# Substitutions in a minibinder against a Pseudomonas PAAR domain-containing protein

Target sequence: MNAPPLPLYTNEVSPEFLCRLDDSPFTEEQLAGFDNEVMAIIHLQQAYTEEHRPYAIYRVATEGSQTRYGGVIQQAAAPLVFTLDNGQKVTAAQKGDYVVYADGGTAQIITGAGEGDNDLALVGSRLCNGDEIINTLQGSYLLVAREGVSMAEDFLPSIEGAETNE

Starting binder sequence: SPGHHLSNLQRAELRAIAARARRLAKKHPKRPSVRKVASIVMEQADELLEPPRNVPIQLQKVRRAMEVLEVLAAR

Backbone model:
């Protein structure tokens, strides 16, 4: 008896999803009940999010993530576990974990979210052989990139500067 | 629906947010605005700990509500 394939998630999201990341946490009724001090803080928060709109997201990679050259993350070591819709548990991957190919070869994950985010591997993380993680089995845990806000210096860094030459 | 499962780390974050909000409310007994926002933060965190529908969106809401509470309480 075959289970249906688990959904695979990428970093592609709709413009509507990006906009909704900044939806007010408060209902209209709650907003009407706040005093001026609270409302002033909310307005400053809104001004910040309007100035720094989300332009991208990056989802955390897991066991079962696939790579551009056909590898799969088979065992992952990050201290995060997700329970999927079918009850399966998968562990998040991190920098230093290995991808396994059909011929039994491996490649190491060498970029991720940075030390401040537990070096979690992401959709978009690079491998030592130039490969790239392209999807993940979990959709809930993501990082948000915002216009005009720098990600950490060690967030998905360029490998040895070969791609920038500047 | 995509992203309806919480990781153990996200659950720990939500429990920590609720606990912090409770402490701020207790620390400011004479400030109704702090107590009201803290109550909303605690309710949102508790609601998301139950099976949610849109974890990425709802988690961002809880975080923004908590940020309002932190700024408010610091004054």
């Amino acid at each position: 008896m075959n289970a249906p394939p688990l959904p695979l998630y990428t970093n592609e999201v709709s413009p509507e999803f990006l906009c909704r990341l900044d939806d007010s946490p408060f209902t209209e009724e709650q907003l009407a009940g706040f005093d001026n001090e609270v409302m002033a803080i909310i307005h400053l928060q809104q001004a910040y999010t309007e100035e720094h709109r989300p332009y991208a997201i990056y989802r955390v990679a897991t066991e079962g993530s696939q790579t551009r050259y056909g590898g799969v993350i088979q065992q992952a070591a990050a201290p995060l576990v997700f329970t999927l819709d079918n009850g399966q548990k998968v562990t998040a991957a991190q920098k230093g974990d290995y991808v396994v190919y059909a011929d039994g070869g491996t490649a190491q994950i060498i970029t991720g979210a940075g030390e401040g985010d537990n070096d979690l591997a992401l959709v978009g993380s690079r491998l030592c052989n130039g490969d790239e993680i392209i999807n993940t089995l979990q959709g809930s845990y993501l990082l948000v990139a915002r216009e005009g806000v720098s990600m950490a210096e060690d967030f998905l860094p360029s490998i040895e500067g070969a791609e920038t030459n500047e | 629906s995509p992203g309806h499962h919480l990781s153990n780390l996200q659950r720990a974050e939500l429990r920590a947010i609720a606990a912090r909000a409770r402490r701020l409310a207790k620390k400011h007994p004479k400030r109704p605005s702090v107590r009201k926002v803290a109550s909303i933060v605690m309710e949102q965190a508790d609601e998301l700990l139950e099976p949610p529908r849109n974890v990425p969106i709802q988690l961002q809401k809880v975080r923004r509500a908590m940020e309002v509470l932190e700024v408010l309480a610091a004054r």

Every structure and outcome described here was computed, and none comes from a binding measurement.

## 1. N8T and E67D

Introducing N8T and E67D gave a predicted decline in binding. In helix 3, the binder's E67 had hydrogen-bonded to target Q45, whereas aspartate, one methylene shorter and still negative, only grazed it. Position 8, in helix 1, stayed in marginal contact with the target. The shorter reach at 67 may have contributed, but neither substitution was tested alone, and both were dropped.

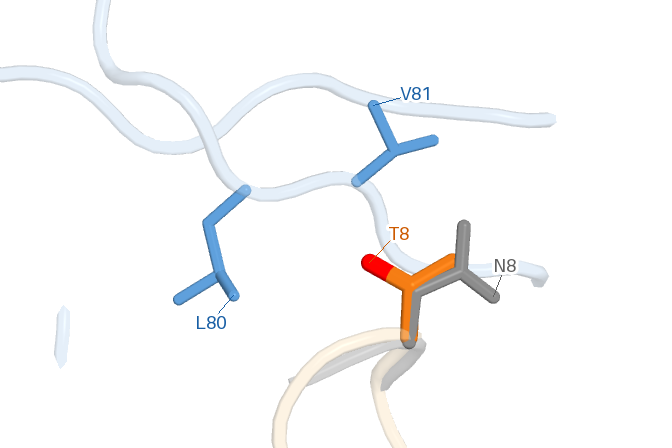
N8T near target L80 and V81, with the old side chain in gray, the new one in orange and target residues in blue. The close-ups each come from a single predicted structure, whose polar contacts are dashed; the text counts only contacts that most of the models share.

## 2. H4F, S33D, P56V and K61S

With H4F, S33D, P56V and K61S, the binder was expected to bind much less avidly. Phenylalanine at loop position 4 exchanged a hydrogen bond to target D85 for packing against target Y9, G139 and S140. The new D33 in helix 2 placed a negative charge near target D35 and E37, where repulsion was likely. In helix 3, V56 kept the proline's partners, while S61 lost contact with target D23. The cost could not be assigned to any one change, and the parent sequence stood.

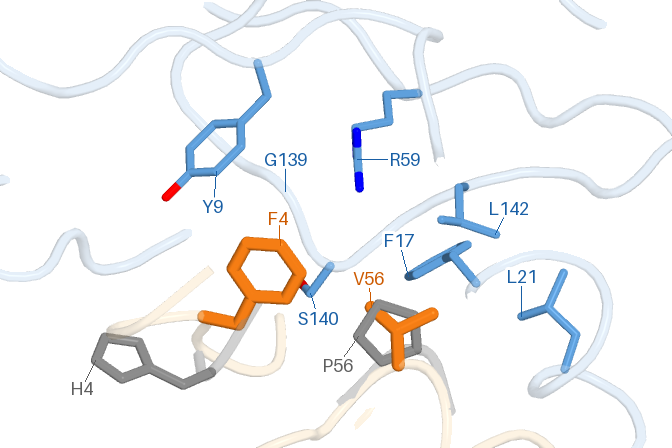
P56V and H4F, shown with target Y9, F17, G139, S140 and L142.

## 3. P2G and Q60N

The prediction for P2G with Q60N placed the variant above the parent sequence. In helix 3, Q60 had rested against target L21, and the shorter asparagine hydrogen-bonded to that residue's backbone. Glycine at position 2 gave up the proline's packing against target Y9, but the binder's S1 gained a backbone hydrogen bond to target R59, perhaps because the terminus was more flexible. Either change could have helped, and both were carried forward.

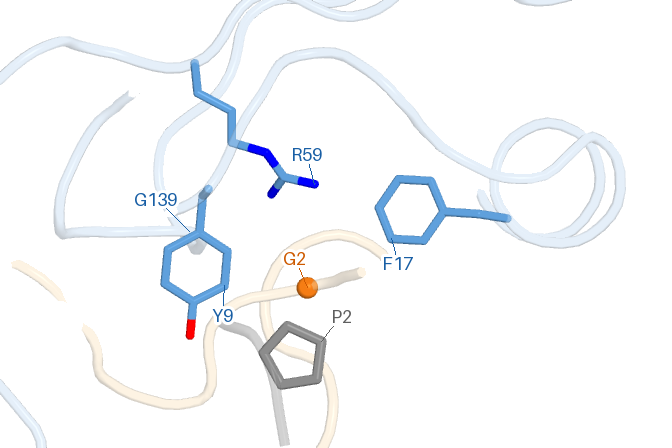
P2G beside target Y9, F17, R59 and G139.

## 4. V71T

Engineering V71T into the binder made it a looser partner in the model. Both residues at this helix 3 position lay against target I41, so the contacts did not explain the decline. Threonine replaces a methyl group with a hydroxyl, which may have been a poorer match for the nonpolar isoleucine. The parent sequence was kept.

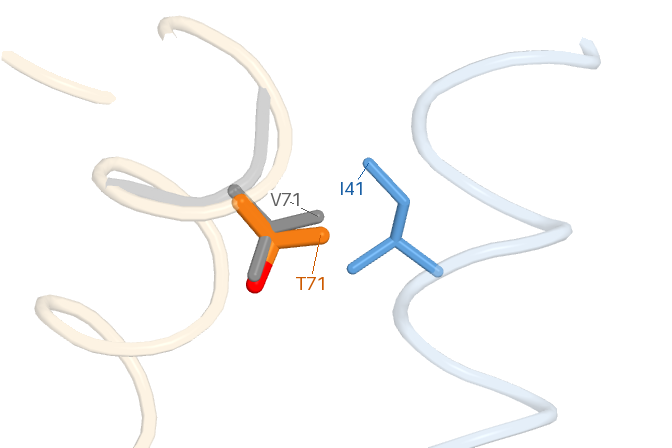
V71T next to target I41.

## 5. I57S and V68M

Under I57S and V68M, both in helix 3, predicted affinity fell sharply. I57 had covered target F17 and R20, but the small, polar serine reached only R20. Methionine kept the valine's contacts with target F26, I41 and I42 and added V38, yet the binder's neighboring E67 lost its hydrogen bond to target Q45. Lost hydrophobic burial at 57, crowding at 68, or both could have been responsible. Neither substitution was retained.

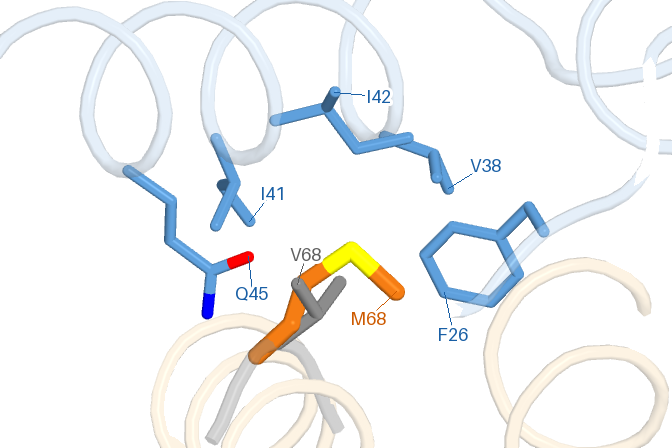
V68M among target F26, V38, I41, I42 and Q45.

## 6. N8I, I40L, Q44M and R75H

The variant carrying N8I, I40L, Q44M and R75H behaved computationally as a severely compromised binder. Nonpolar replacements removed the side-chain hydrogen bonds from N8 to the backbone of target V81 and from Q44, in helix 2, to that of target P25. L40 kept the isoleucine's partners, although the binder's V68 lost contact with target F26. A new hydrogen bond from the terminal H75 to target E37 evidently did not compensate, and the set was discarded.

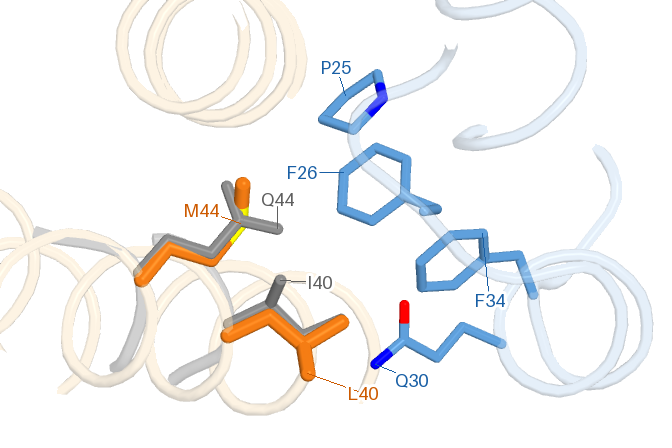
I40L and Q44M, shown with target P25, F26, Q30 and F34.

## 7. L9K, K36N, P56S and N60R

Introducing L9K, K36N, P56S and N60R produced a large decline in modelled binding. K9 still met target L80, but the short N36 lost the lysine's hydrogen bond to the backbone of target G33 and hardly reached F34. Serine at 56 no longer contacted target F17 or L142. R60 preserved the hydrogen bond to target L21 while bringing a positive charge close to target R146. With several plausible penalties combined, no single cause could be identified. The parent sequence was unchanged.

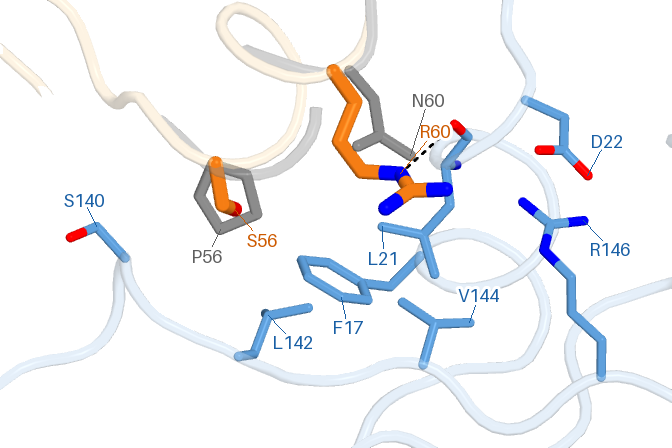
P56S and N60R with target F17, L21, S140, L142, V144 and R146.

## 8. P56S

With P56S alone, the binder was predicted to bind far less avidly. The proline ring had nestled against target F17, S140 and L142. Serine instead hydrogen-bonded to the backbone of target G139 and S140, and the binder's R64 lost its salt bridge to target D22. The new bonds apparently could not replace the proline's nonpolar packing or its rigidity early in helix 3. This substitution might have sufficed to explain the previous result, and proline was kept.

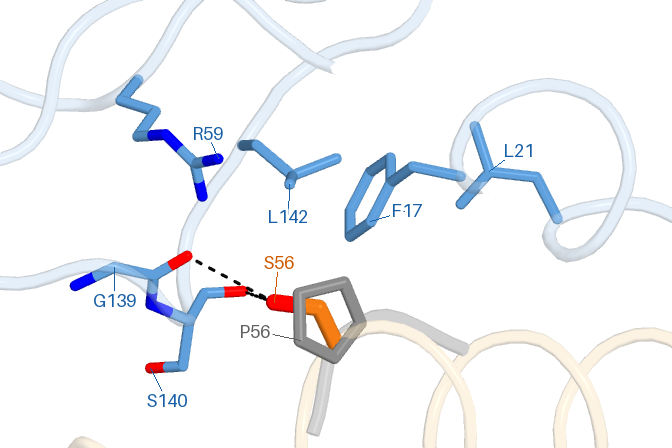
P56S near target F17, G139, S140 and L142.

## 9. E67Q

Modelling placed E67Q above the parent sequence. Glutamine hydrogen-bonded to target Q45 just as glutamate had, so the contacts alone did not account for the gain. Removing the negative charge may have lowered the cost of taking this side chain out of water, or eased repulsion from an acidic target surface. E67Q joined the parent sequence.

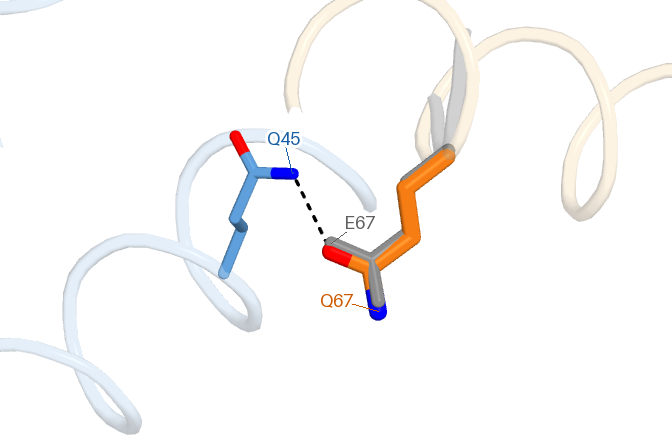
E67Q beside target Q45.

## 10. Q10S, R31K, R64V and A65E

Engineering in Q10S, R31K, R64V and A65E yielded a much looser predicted partner. R64 had hydrogen-bonded to the backbone of target L21, D22 and D23, whereas valine met only target P25. Serine at 10 lost the hydrogen bond to the backbone of target S140, and K31 did not maintain the arginine's salt bridge to target E37. E65 set a charge against the nonpolar target residues P25 and F26. The whole binder also shifted on the target, further obscuring individual effects. None of these changes was kept.

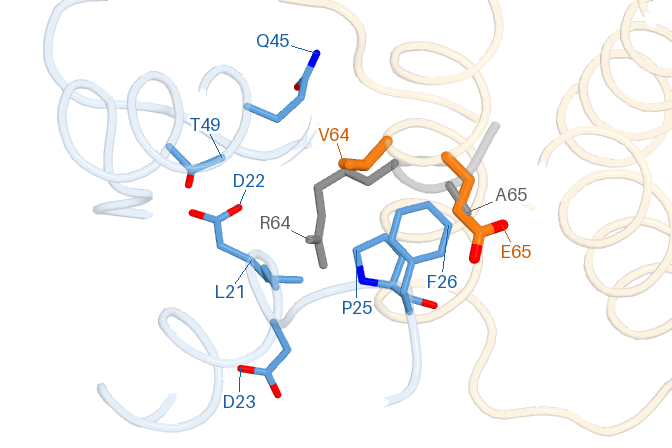
R64V and A65E facing target L21, D22, D23, P25, F26 and Q45.

## 11. H4R, P51N, R64K and V71T

Under H4R, P51N, R64K and V71T, computed affinity went up. Arginine at 4 turned a hydrogen bond with target D85 into a salt bridge. K64 lost the bond to target L21 but still engaged the backbone of target D22 and D23, as a long, positive side chain can. Loop position 51 made no lasting target contact before or after, and T71 remained against target I41. Because V71T had been unfavorable alone, the other changes may have outweighed it or altered its effect. All four were carried forward.

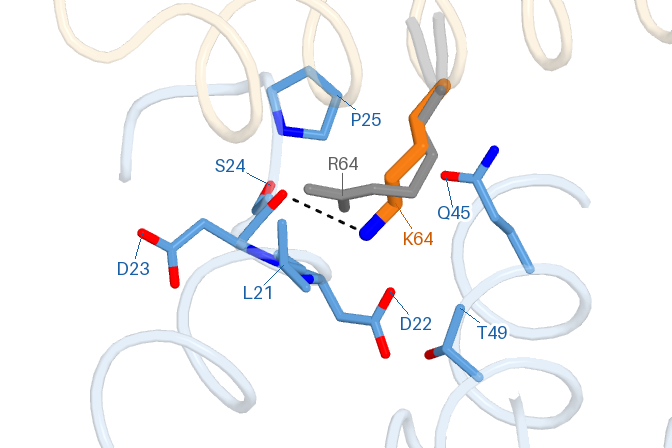
R64K with target L21, D22, D23, P25 and Q45.

## 12. K36Q

Variant K36Q behaved in the model much like the parent sequence. Glutamine lost the hydrogen bond to the backbone of target G33 but, unlike the asparagine tried earlier, still lay along target F34. This suggested that neither the bond nor the charge was essential at this helix 2 position. With no clear gain, lysine stayed.

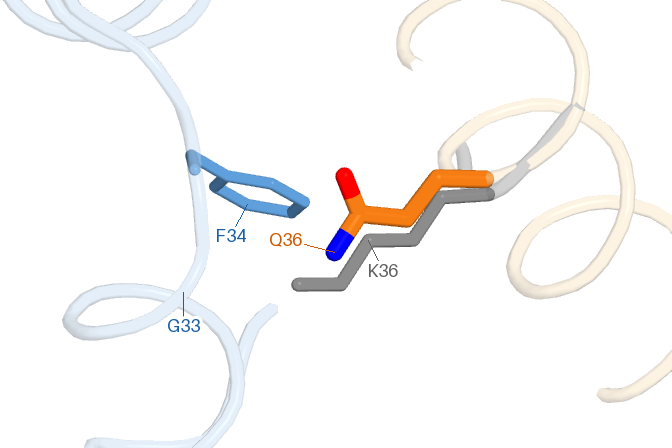
K36Q near target G33 and F34.

## 13. V37Y

Introducing V37Y brought a steep decline in predicted binding. The helix 2 valine had fitted against target F34 and V38, and tyrosine additionally reached target F26. However, the binder's I40 lost contact with F26, and its K36 lost both target G33 and F34. The bulky ring probably displaced its neighbors from a closely fitted patch, and valine was retained.

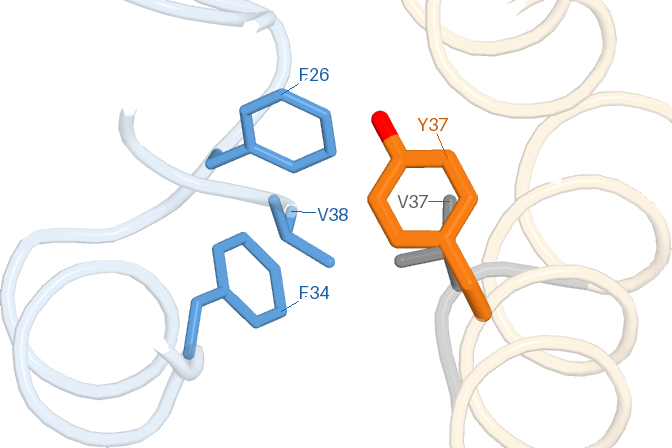
V37Y among target F26, F34 and V38.

## 14. L9I and Q67T

With L9I and Q67T, the binder was expected to bind about as before. Isoleucine preserved the leucine's nonpolar contact with target L80. Threonine lost the hydrogen bond to target Q45, while the binder's I57 gained contact with target L21 and its R75 with target E37. Unless these effects offset each other, neutrality at 67 may have mattered more than the bond itself. The pair was not adopted.

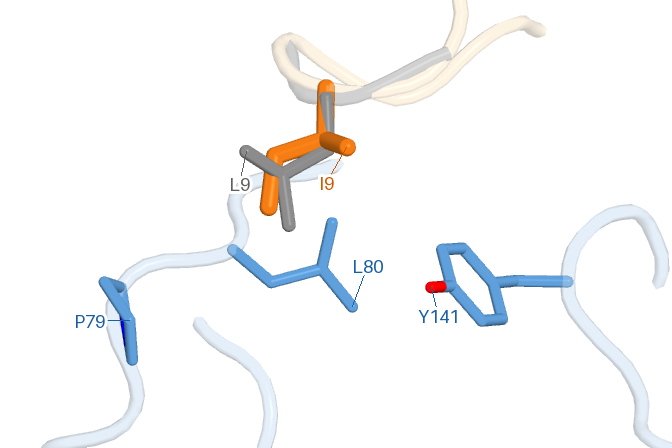
L9I beside target P79, L80 and Y141.

## 15. G3N

The calculation put G3N roughly level with the parent sequence. Both residues at this loop position only brushed the target, near G139 and S140. The binder's G2 gained a backbone hydrogen bond to target Y9 as its S1 lost the one to target R59, a seemingly even exchange. Glycine was kept.

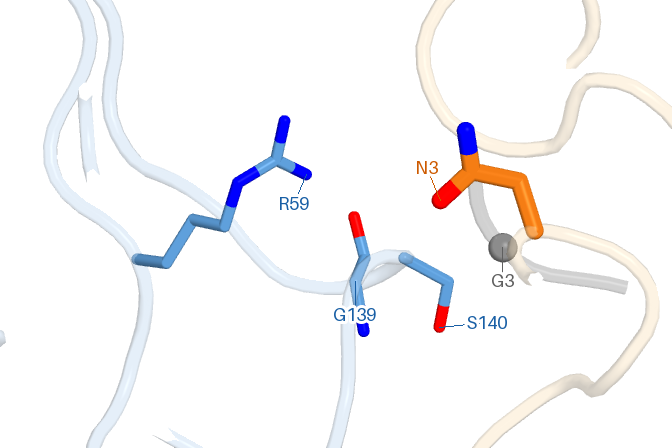
G3N near target R59, G139 and S140.

## The final design and what the target favored

The best design was variant 11, which combined P2G, H4R, P51N, Q60N, R64K, E67Q and V71T. It was predicted to bind far better than the starting sequence, and its interface was modelled with confidence.

Final binder sequence: SGGRHLSNLQRAELRAIAARARRLAKKHPKRPSVRKVASIVMEQADELLENPRNVPIQLNKVRKAMQVLETLAAR

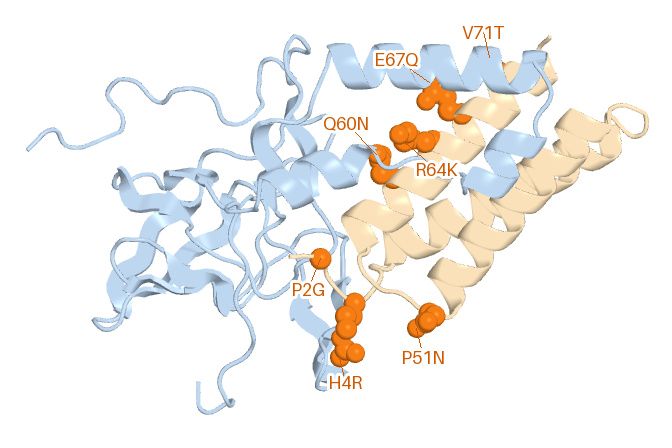
The final complex, with the target in pale blue, the binder in pale orange and side chains that differ from the start as orange spheres.

The predictions favored closely fitted nonpolar side chains on two target patches. Binder V37, I40, A65, V68 and L72 covered the surface formed by target F26, F34, V38, I41 and I42, while binder P56 and I57 covered target F17 and its surroundings. Single substitutions gave the firmest support to a small residue at 37, proline at 56 and neutral glutamine rather than glutamate at 67.

Around these patches, the predictions favored polar side chains able to reach the target backbone, namely binder N8, Q10, Q44, N60 and a long, basic residue at 64. Arginines at binder positions 4 and 31 paired with target D85 and E37. These preferences were less certain because they came from combined substitutions. Positions 3 and 36 tolerated the neutral amides N and Q, respectively.

The clearest changes to avoid were aromatic bulk at 37 and serine at 56. Threonine at 71 was unfavorable alone despite its presence in the final design. Like charges near target D35, E37 or R146, and a charge against target P25 and F26, appeared only in poorly performing combinations and remained suspect.